Interface mutations in a minibinder against a predicted pPIWI-associating nuclease

The target was a predicted pPIWI-associating nuclease group 2 domain-containing protein from Gammaproteobacteria, possibly a single domain of it: MVIESLEDKIHDSVISTAVSAIPESLSLLAPHVFVDYSEVEEIECTAIDHEFIYVTATGTVHVDQEYGPKDDSCTISTSYPFSLEMKAHVANPDDFSVVGEELNVDTSSWYE

The starting design was an 80-residue minibinder: SPEPRLKRFLMEDVGMTERQFQVFLNQDFGPRHHITFSRDSEEGEEAFRAFAESKNLEFVAYRDVVNGRTRLNISLRKPQ

Predicted starting complex, target first:
């Protein structure tokens, strides 16, 4: 149950972070890149101090990469590993927020 | 040779840069790889078919109609 609630929050955080500031690693792949959805695969508590619980979420983001003008475009749908660092105040551990407003997307497979 | 044919189509008709084409060429084609064109293109279909054959990829193409225009949809997938 707790894992399901955390997964939902992570999904929302991935999407909202990508909408507000698309990662540079994704923006280099095509003139227009959109994150469609994400899948959380692992959640790891990385640190705890007297105020915060820190977690790293990893999984897969699914993106659409669009090329060409609107009336003559090509869309390539691809997925990449992501990581997202989050924290929650120990007094309210279900309320995670993104550390540094950054979504890390590993696009190295696109370059292999 | 299918690679120069695909390069010409993707760079000249679709609008990829050389860097973007090289990135496309070297990708790991996963199970959810899907390509949609906003218009029908027999040249594009054939270029992708030839490329898929050269890479031993499964190739599926189908067309649908959106807003009165035919779209070409292509899926490339590594064999299991």
């Amino acid at each position: 149950m707790v894992i399901e609630s955390l997964e939902d929050k992570i999904h929302d955080s991935v999407i909202s972070t990508a909408v507000s500031a698309i990662p540079e690693s994704l923006s280099l792949l095509a003139p227009h890149v959109f994150v469609d959805y994400s899948e959380v695969e692992e959640i790891e508590c990385t640190a705890i101090d007297h105020e915060f619980i820190y977690v790293t979420a990893t999984g897969t983001v699914h993106v659409d990469q669009e090329y060409g003008p609107k009336d003559d475009s090509c869309t390539i749908s691809t997925s990449y590993p992501f990581s997202l660092e989050m924290k929650a105040h120990v007094a309210n551990p279900d309320d995670f927020s993104v550390v540094g407003e950054e979504l890390n997307v590993d696009t190295s497979s696109w370059y292999e | 040779s299918p690679e120069p044919r695909l390069k010409r189509f993707l760079m000249e008709d679709v609008g990829m840069t050389e860097r973007q084409f090289q990135v496309f060429l070297n990708q790991d084609f996963g199970p959810r790889h899907h390509i949609t064109f906003s218009r029908d293109s027999e040249e594009g279909e054939e270029a992708f078919r030839a490329f898929a054959e050269s890479k031993n990829l499964e190739f599926v193409a189908y067309r649908d109609v959106v807003n009165g225009r035919t779209r070409l949809n292509i899926s490339l997938r590594k064999p299991q």

All structures and binding outcomes here were predicted by computer, and none was measured.

In the starting model, the binder's first strand and the loop after it, from H34 to S38, paired with target S77, T75 and S73 through backbone hydrogen bonds. Binder F24, H33 and I35 gathered around target I76, while binder V14, M16 and F37 covered the patch formed by target Y67 and C74. The binder's second helix and the following loop faced target L29, W110 and Y111. Each mutant was compared with the parent sequence, meaning the best design up to that point, and all mutations were in the binder.

The first mutant combined V23A and H34T, and computed binding stayed about level. In the second helix, V23 had rested against target L29, whereas alanine touched W110 and Y111. On the first strand, threonine kept the backbone hydrogen bond from position 34 to target S77, a bond that needs no particular side chain. Neither mutation was carried forward.

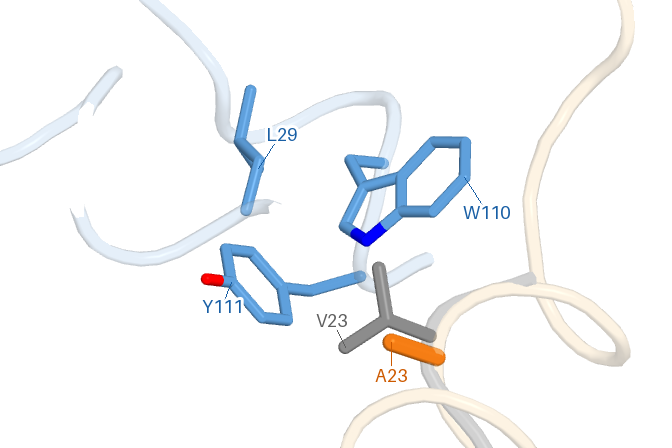
V23A beside target L29, W110 and Y111, with the old side chain in gray, the new one in orange and target residues in blue. Here and below, any dashes link polar atoms that lie close in one sampled model; the text follows the consensus of the predictions, so the two can differ.

T36Y with R69N was disfavored by the calculation. T36 had paired with the backbone of target T75, and R69, on the binder's third strand, had hydrogen-bonded to the backbone of target D71. The mutant could not be placed reliably on the target. Tyrosine may have been too bulky, or asparagine too short to replace arginine, but the two effects were not separated.

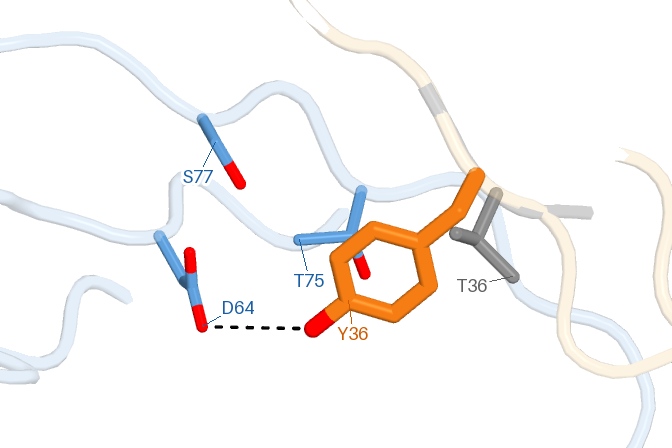
T36Y with target D64, T75 and S77.

I35L alone came out behind in the prediction. Isoleucine had lain against target I76 from the middle of the pairing strand, and the leucine version had no dependable binding geometry. The two are equal in size, so the likely issue was shape: isoleucine branches at the beta carbon, which suits a strand.

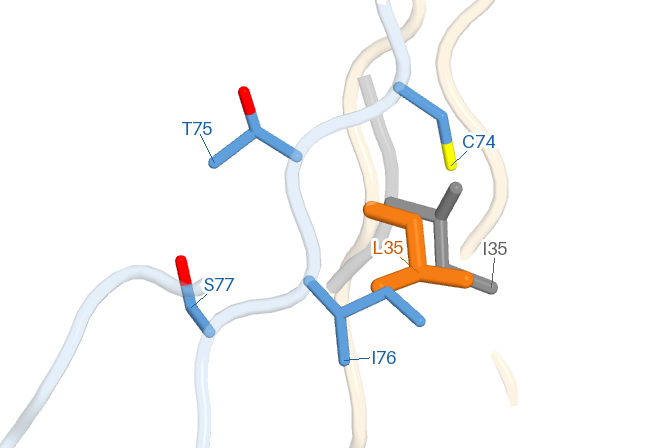
I35L laid onto the parent sequence's pose, next to target C74, T75, I76 and S77.

H34E was predicted to be harmless, though it brought no gain and was not kept. Glutamate made the same backbone hydrogen bond with target S77 as histidine had. Tolerance of a negative charge suggested that this strand position worked mainly through its main chain.

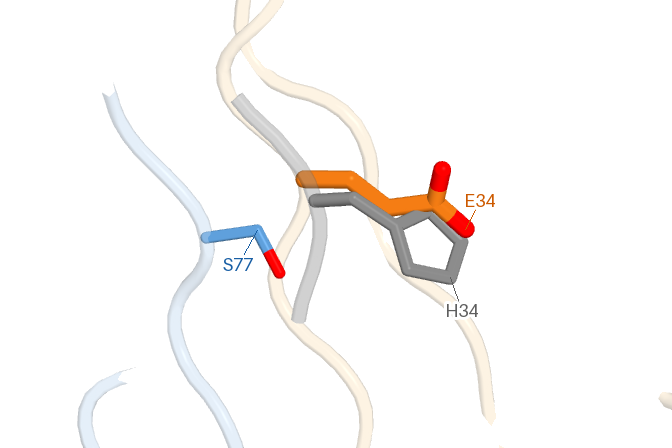
H34E opposite target S77.

With V14I, in the first helix, computed binding went down. Valine had contacted target Y67 and C74, and the mutant gave no trustworthy pose to show what the extra carbon did. One possibility is that a larger side chain still branched next to the backbone fitted this patch poorly.

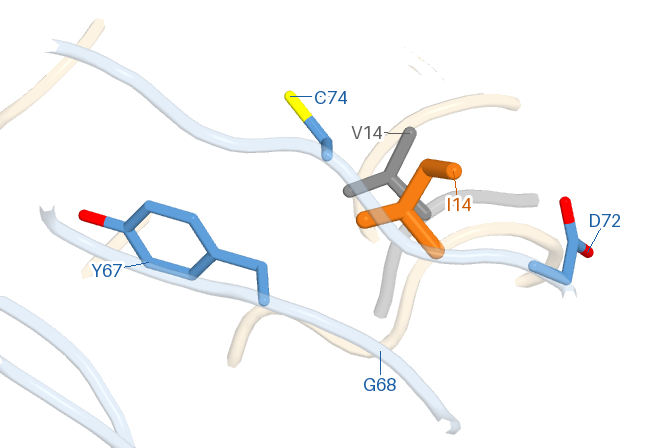
V14I among target Y67, G68, D72 and C74.

R32D and I35A together were predicted to be harmful. From its loop, R32 had hydrogen-bonded to target Y37 and leaned on H62, while binder I35 had met target I76. The mutant's placement was uncertain. Aspartate shortened one side chain and reversed its charge, and alanine removed most of the other's hydrophobic surface, so either could have been responsible.

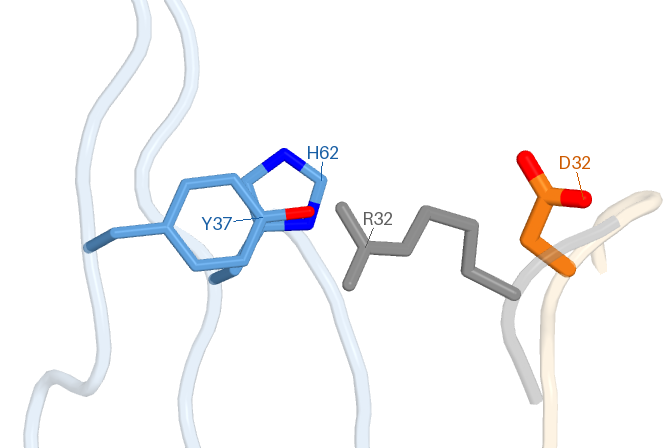
R32D near target Y37 and H62.

The mutant carrying V23Y and H34N finished about even with the parent sequence in the prediction and was set aside. Tyrosine touched target W110 where valine had touched L29, apparently exchanging one contact for another. Asparagine preserved the backbone pairing with target S77, as threonine and glutamate had.

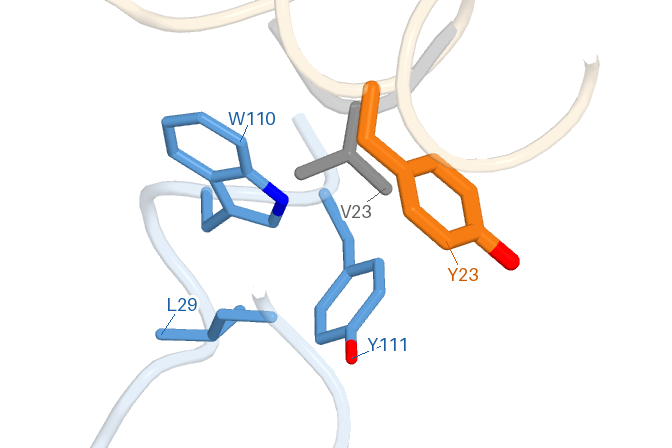
V23Y facing target L29, W110 and Y111.

When Q27F was paired with H33Y, the modelled interface deteriorated. Both positions lay in the loop before the first strand, where Q27 had contacted target W110 and H33 had contacted target I76. No reliable arrangement emerged for the mutant. The larger aromatic side chains may have crowded the loop, but there were no contacts to confirm this.

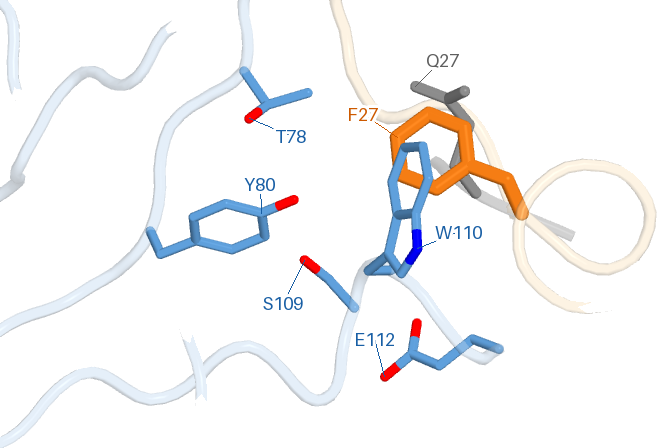
Q27F with target T78, Y80, S109, W110 and E112.

V14L with H33D was strongly favored by the calculation, and this mutant became the parent sequence. Leucine retained valine's contact with target C74 but not that with Y67. Aspartate gave up histidine's contact with target I76 and instead lay against T78, hydrogen-bonding to it. Binder Q27 also gained a hydrogen bond to target T78, and binder H34 settled against target S77. A short carboxylate is a good partner for a threonine hydroxyl, and leucine suits a helix better than valine does, so both mutations may have contributed.

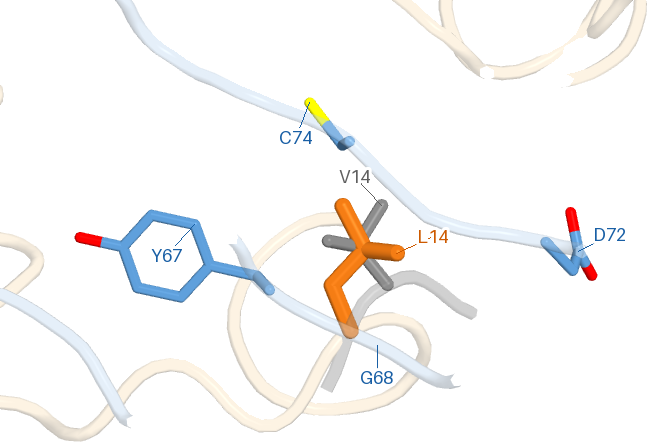
V14L beside target Y67, G68, D72 and C74.

Q20L plus R39N lowered computed binding. In the second helix, Q20 had been hydrogen-bonding to the backbone of target L28 and L29; leucine kept only the packing against L29. Loop residue R39 had formed a salt bridge with target D72, which asparagine replaced with hydrogen bonds to D72 and the D71 backbone. Binder S38 also lost its bond to the target D72 backbone. The new polar contacts apparently did not make up for the old ones.

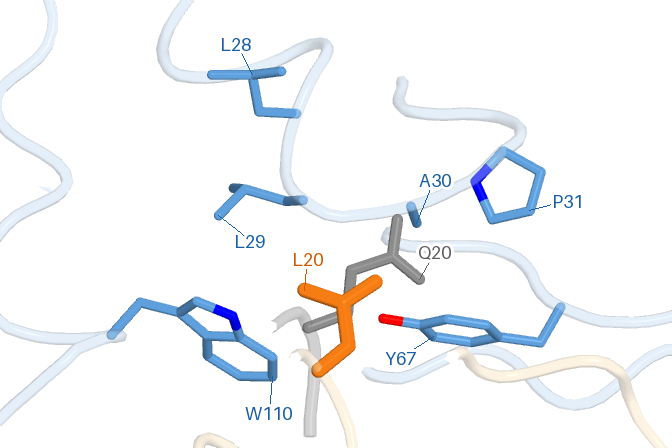
Q20L with target L28, L29, A30, P31, Y67 and W110.

The single mutation L14Y improved the modelled interface and was carried forward. Where leucine had reached only target C74, tyrosine lay across Y67, D72, S73 and C74, and its backbone hydrogen-bonded to that of G68. Binder Q20 gained contact with target Y67, and binder S38 gained a hydrogen bond to target S73 while losing one to the D71 backbone. The broad, flat ring probably filled the space beside this target loop more fully than the aliphatic side chains had.

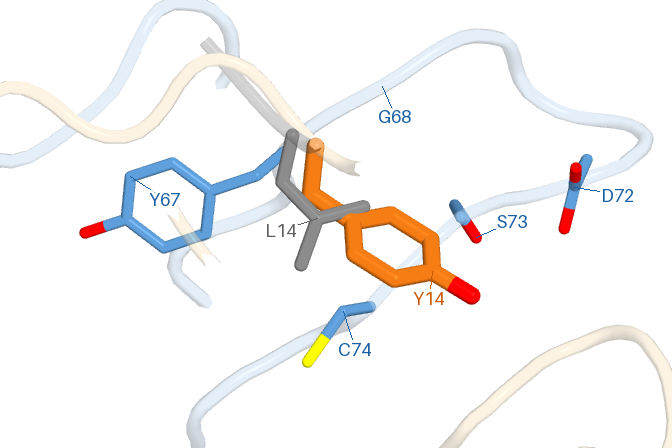
L14Y among target Y67, G68, D72, S73 and C74.

Y14S came out far behind in the prediction. Serine removed the ring that had spanned target Y67 and D72 through C74, and the binder no longer had a well-defined position. A hydroxyl on a short side chain was evidently no substitute, which supported the inference that tyrosine's size and packing surface mattered.

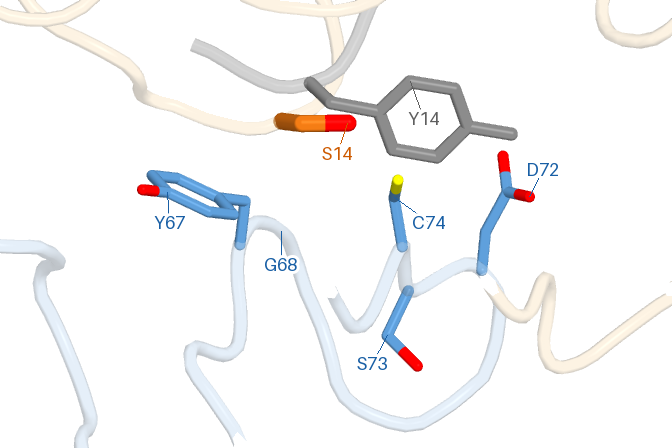
Y14S among target Y67, G68, D72, S73 and C74.

For R32M with F37E, computed binding fell steeply. In the parent sequence, R32 formed a salt bridge with target E39, and strand residue F37 covered target C74. The model could not settle on a pose for the mutant. Methionine cannot form that salt bridge, and glutamate would put a charge into a hydrophobic contact, but the share of each in the loss remained unknown.

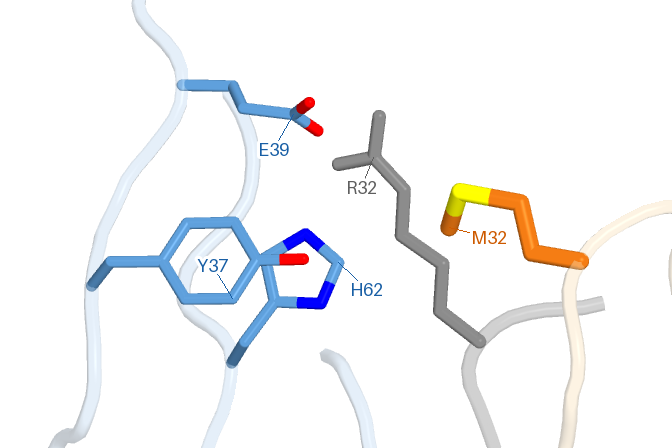
R32M near target Y37, E39 and H62.

T36I made little difference to the calculation, and the parent sequence stood. Isoleucine maintained the backbone pairing with target T75, and binder H34 picked up a further hydrogen bond to target S77. The threonine hydroxyl thus seemed dispensable, at least when another beta-branched residue took its place.

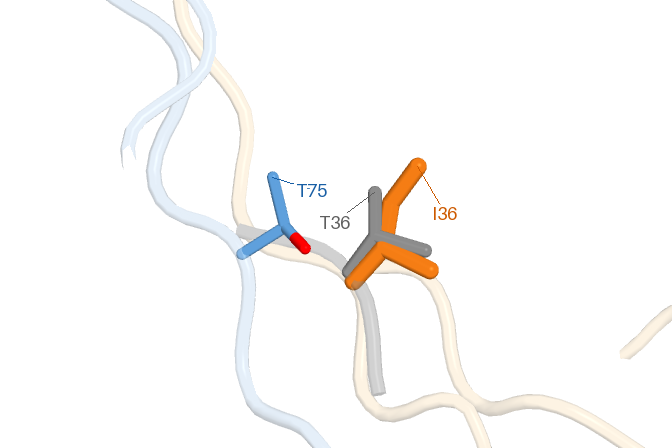
T36I opposite target T75.

V23F and N26K, both in the second helix, were together predicted to be helpful and entered the parent sequence. Valine had by now been touching both target L29 and W110; phenylalanine kept these and added Y80 and S109. N26 had contacted target W110 and bonded to its backbone, whereas lysine lay along S109 and bonded to the backbones of S109 and E112. Binder R19 and Q20 both gained packing against target W110, and R19 also bonded to its backbone. Hydrogen bonds from binder Q20 to target L28 and from binder D33 to target T78 were lost. The ring plausibly suited the surrounding hydrophobic residues and lysine's length let it reach backbone carbonyls, but neither mutation was tested alone.

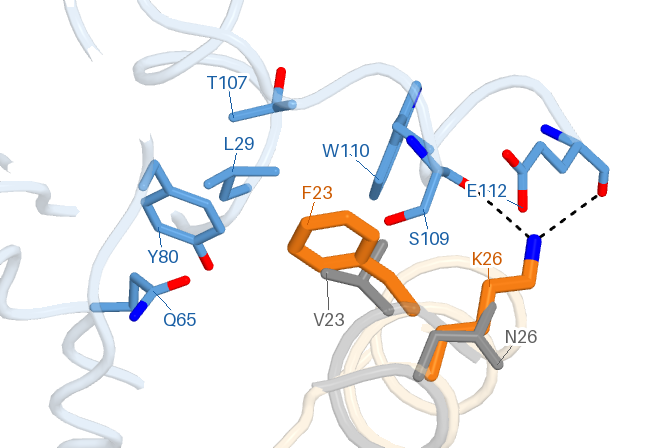
V23F and N26K with target L29, Q65, Y80, T107, S109, W110 and E112.

The calculation disfavored F23A combined with H34I. Alanine held on to target W110 but lost L29, Y80 and S109. Isoleucine kept the backbone bond to target S77 without histidine's packing there. Binder R19 also let go of target W110, although binder K26 and Q27 gained contacts nearby. Since position 34 had tolerated other replacements, the missing ring was the likelier cause, though this was not isolated.

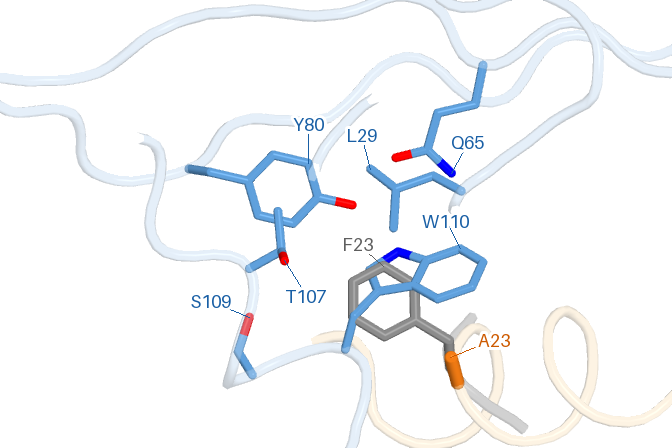
F23A with target L29, Q65, Y80, T107, S109 and W110.

With Q20M and F37T, the modelled interface deteriorated sharply. Methionine touched target L29, A30, P31 and Y67, but lacked glutamine's hydrogen bond to the L29 backbone and its contact with W110. Threonine only grazed target S73 and C74, where phenylalanine had sat against C74. Binder F23 and K26 also lost interactions with target S109, and new contacts elsewhere did not appear to compensate. Either the lost hydrogen bond or the lost ring could have driven the decline.

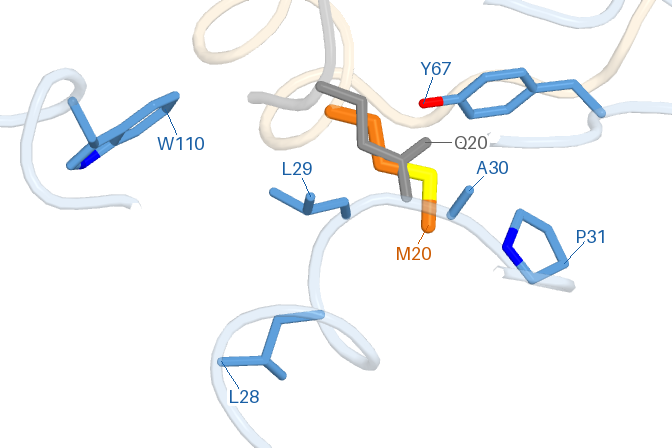
Q20M with target L28, L29, A30, P31, Y67 and W110.

The best design overall carried V14Y, V23F, N26K and H33D relative to the start. It came out far ahead of the starting design in the prediction, with a confidently modelled interface.

Its sequence was: SPEPRLKRFLMEDYGMTERQFQFFLKQDFGPRDHITFSRDSEEGEEAFRAFAESKNLEFVAYRDVVNGRTRLNISLRKPQ

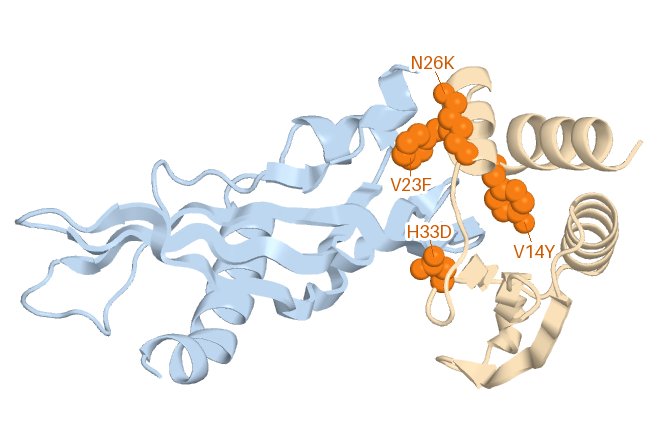
The whole final complex, with the target in pale blue, the binder in pale orange and the side chains that differ from the start as orange spheres.

Against this target, the predictions favored a binder strand paired with target S73, T75 and S77, supported by hydrophobic side chains. The clearest single preference was for tyrosine at binder position 14, spread over target Y67 and D72 through C74. Leucine did less well there, serine far less well, and isoleucine fell behind valine. On the strand, isoleucine was preferred to leucine at 35, whereas 34 accepted several polar residues and 36 took threonine or isoleucine.

The other preferences rested on paired mutations and were less certain. The calculation favored binder F23 with K26 against the target surface around L29, Y80, S109 and W110, and a short acidic residue at binder position 33 beside target T78. Every mutant that replaced binder Q20, R32, F37 or R39 lost predicted binding. The predictions therefore favored keeping a hydrogen-bonding amide at 20, arginines at 32 and 39 near target E39 and D72, and an aromatic ring at 37, while avoiding a small residue at 14, a small or charged one at 37, and bulky aromatics together at 27 and 33.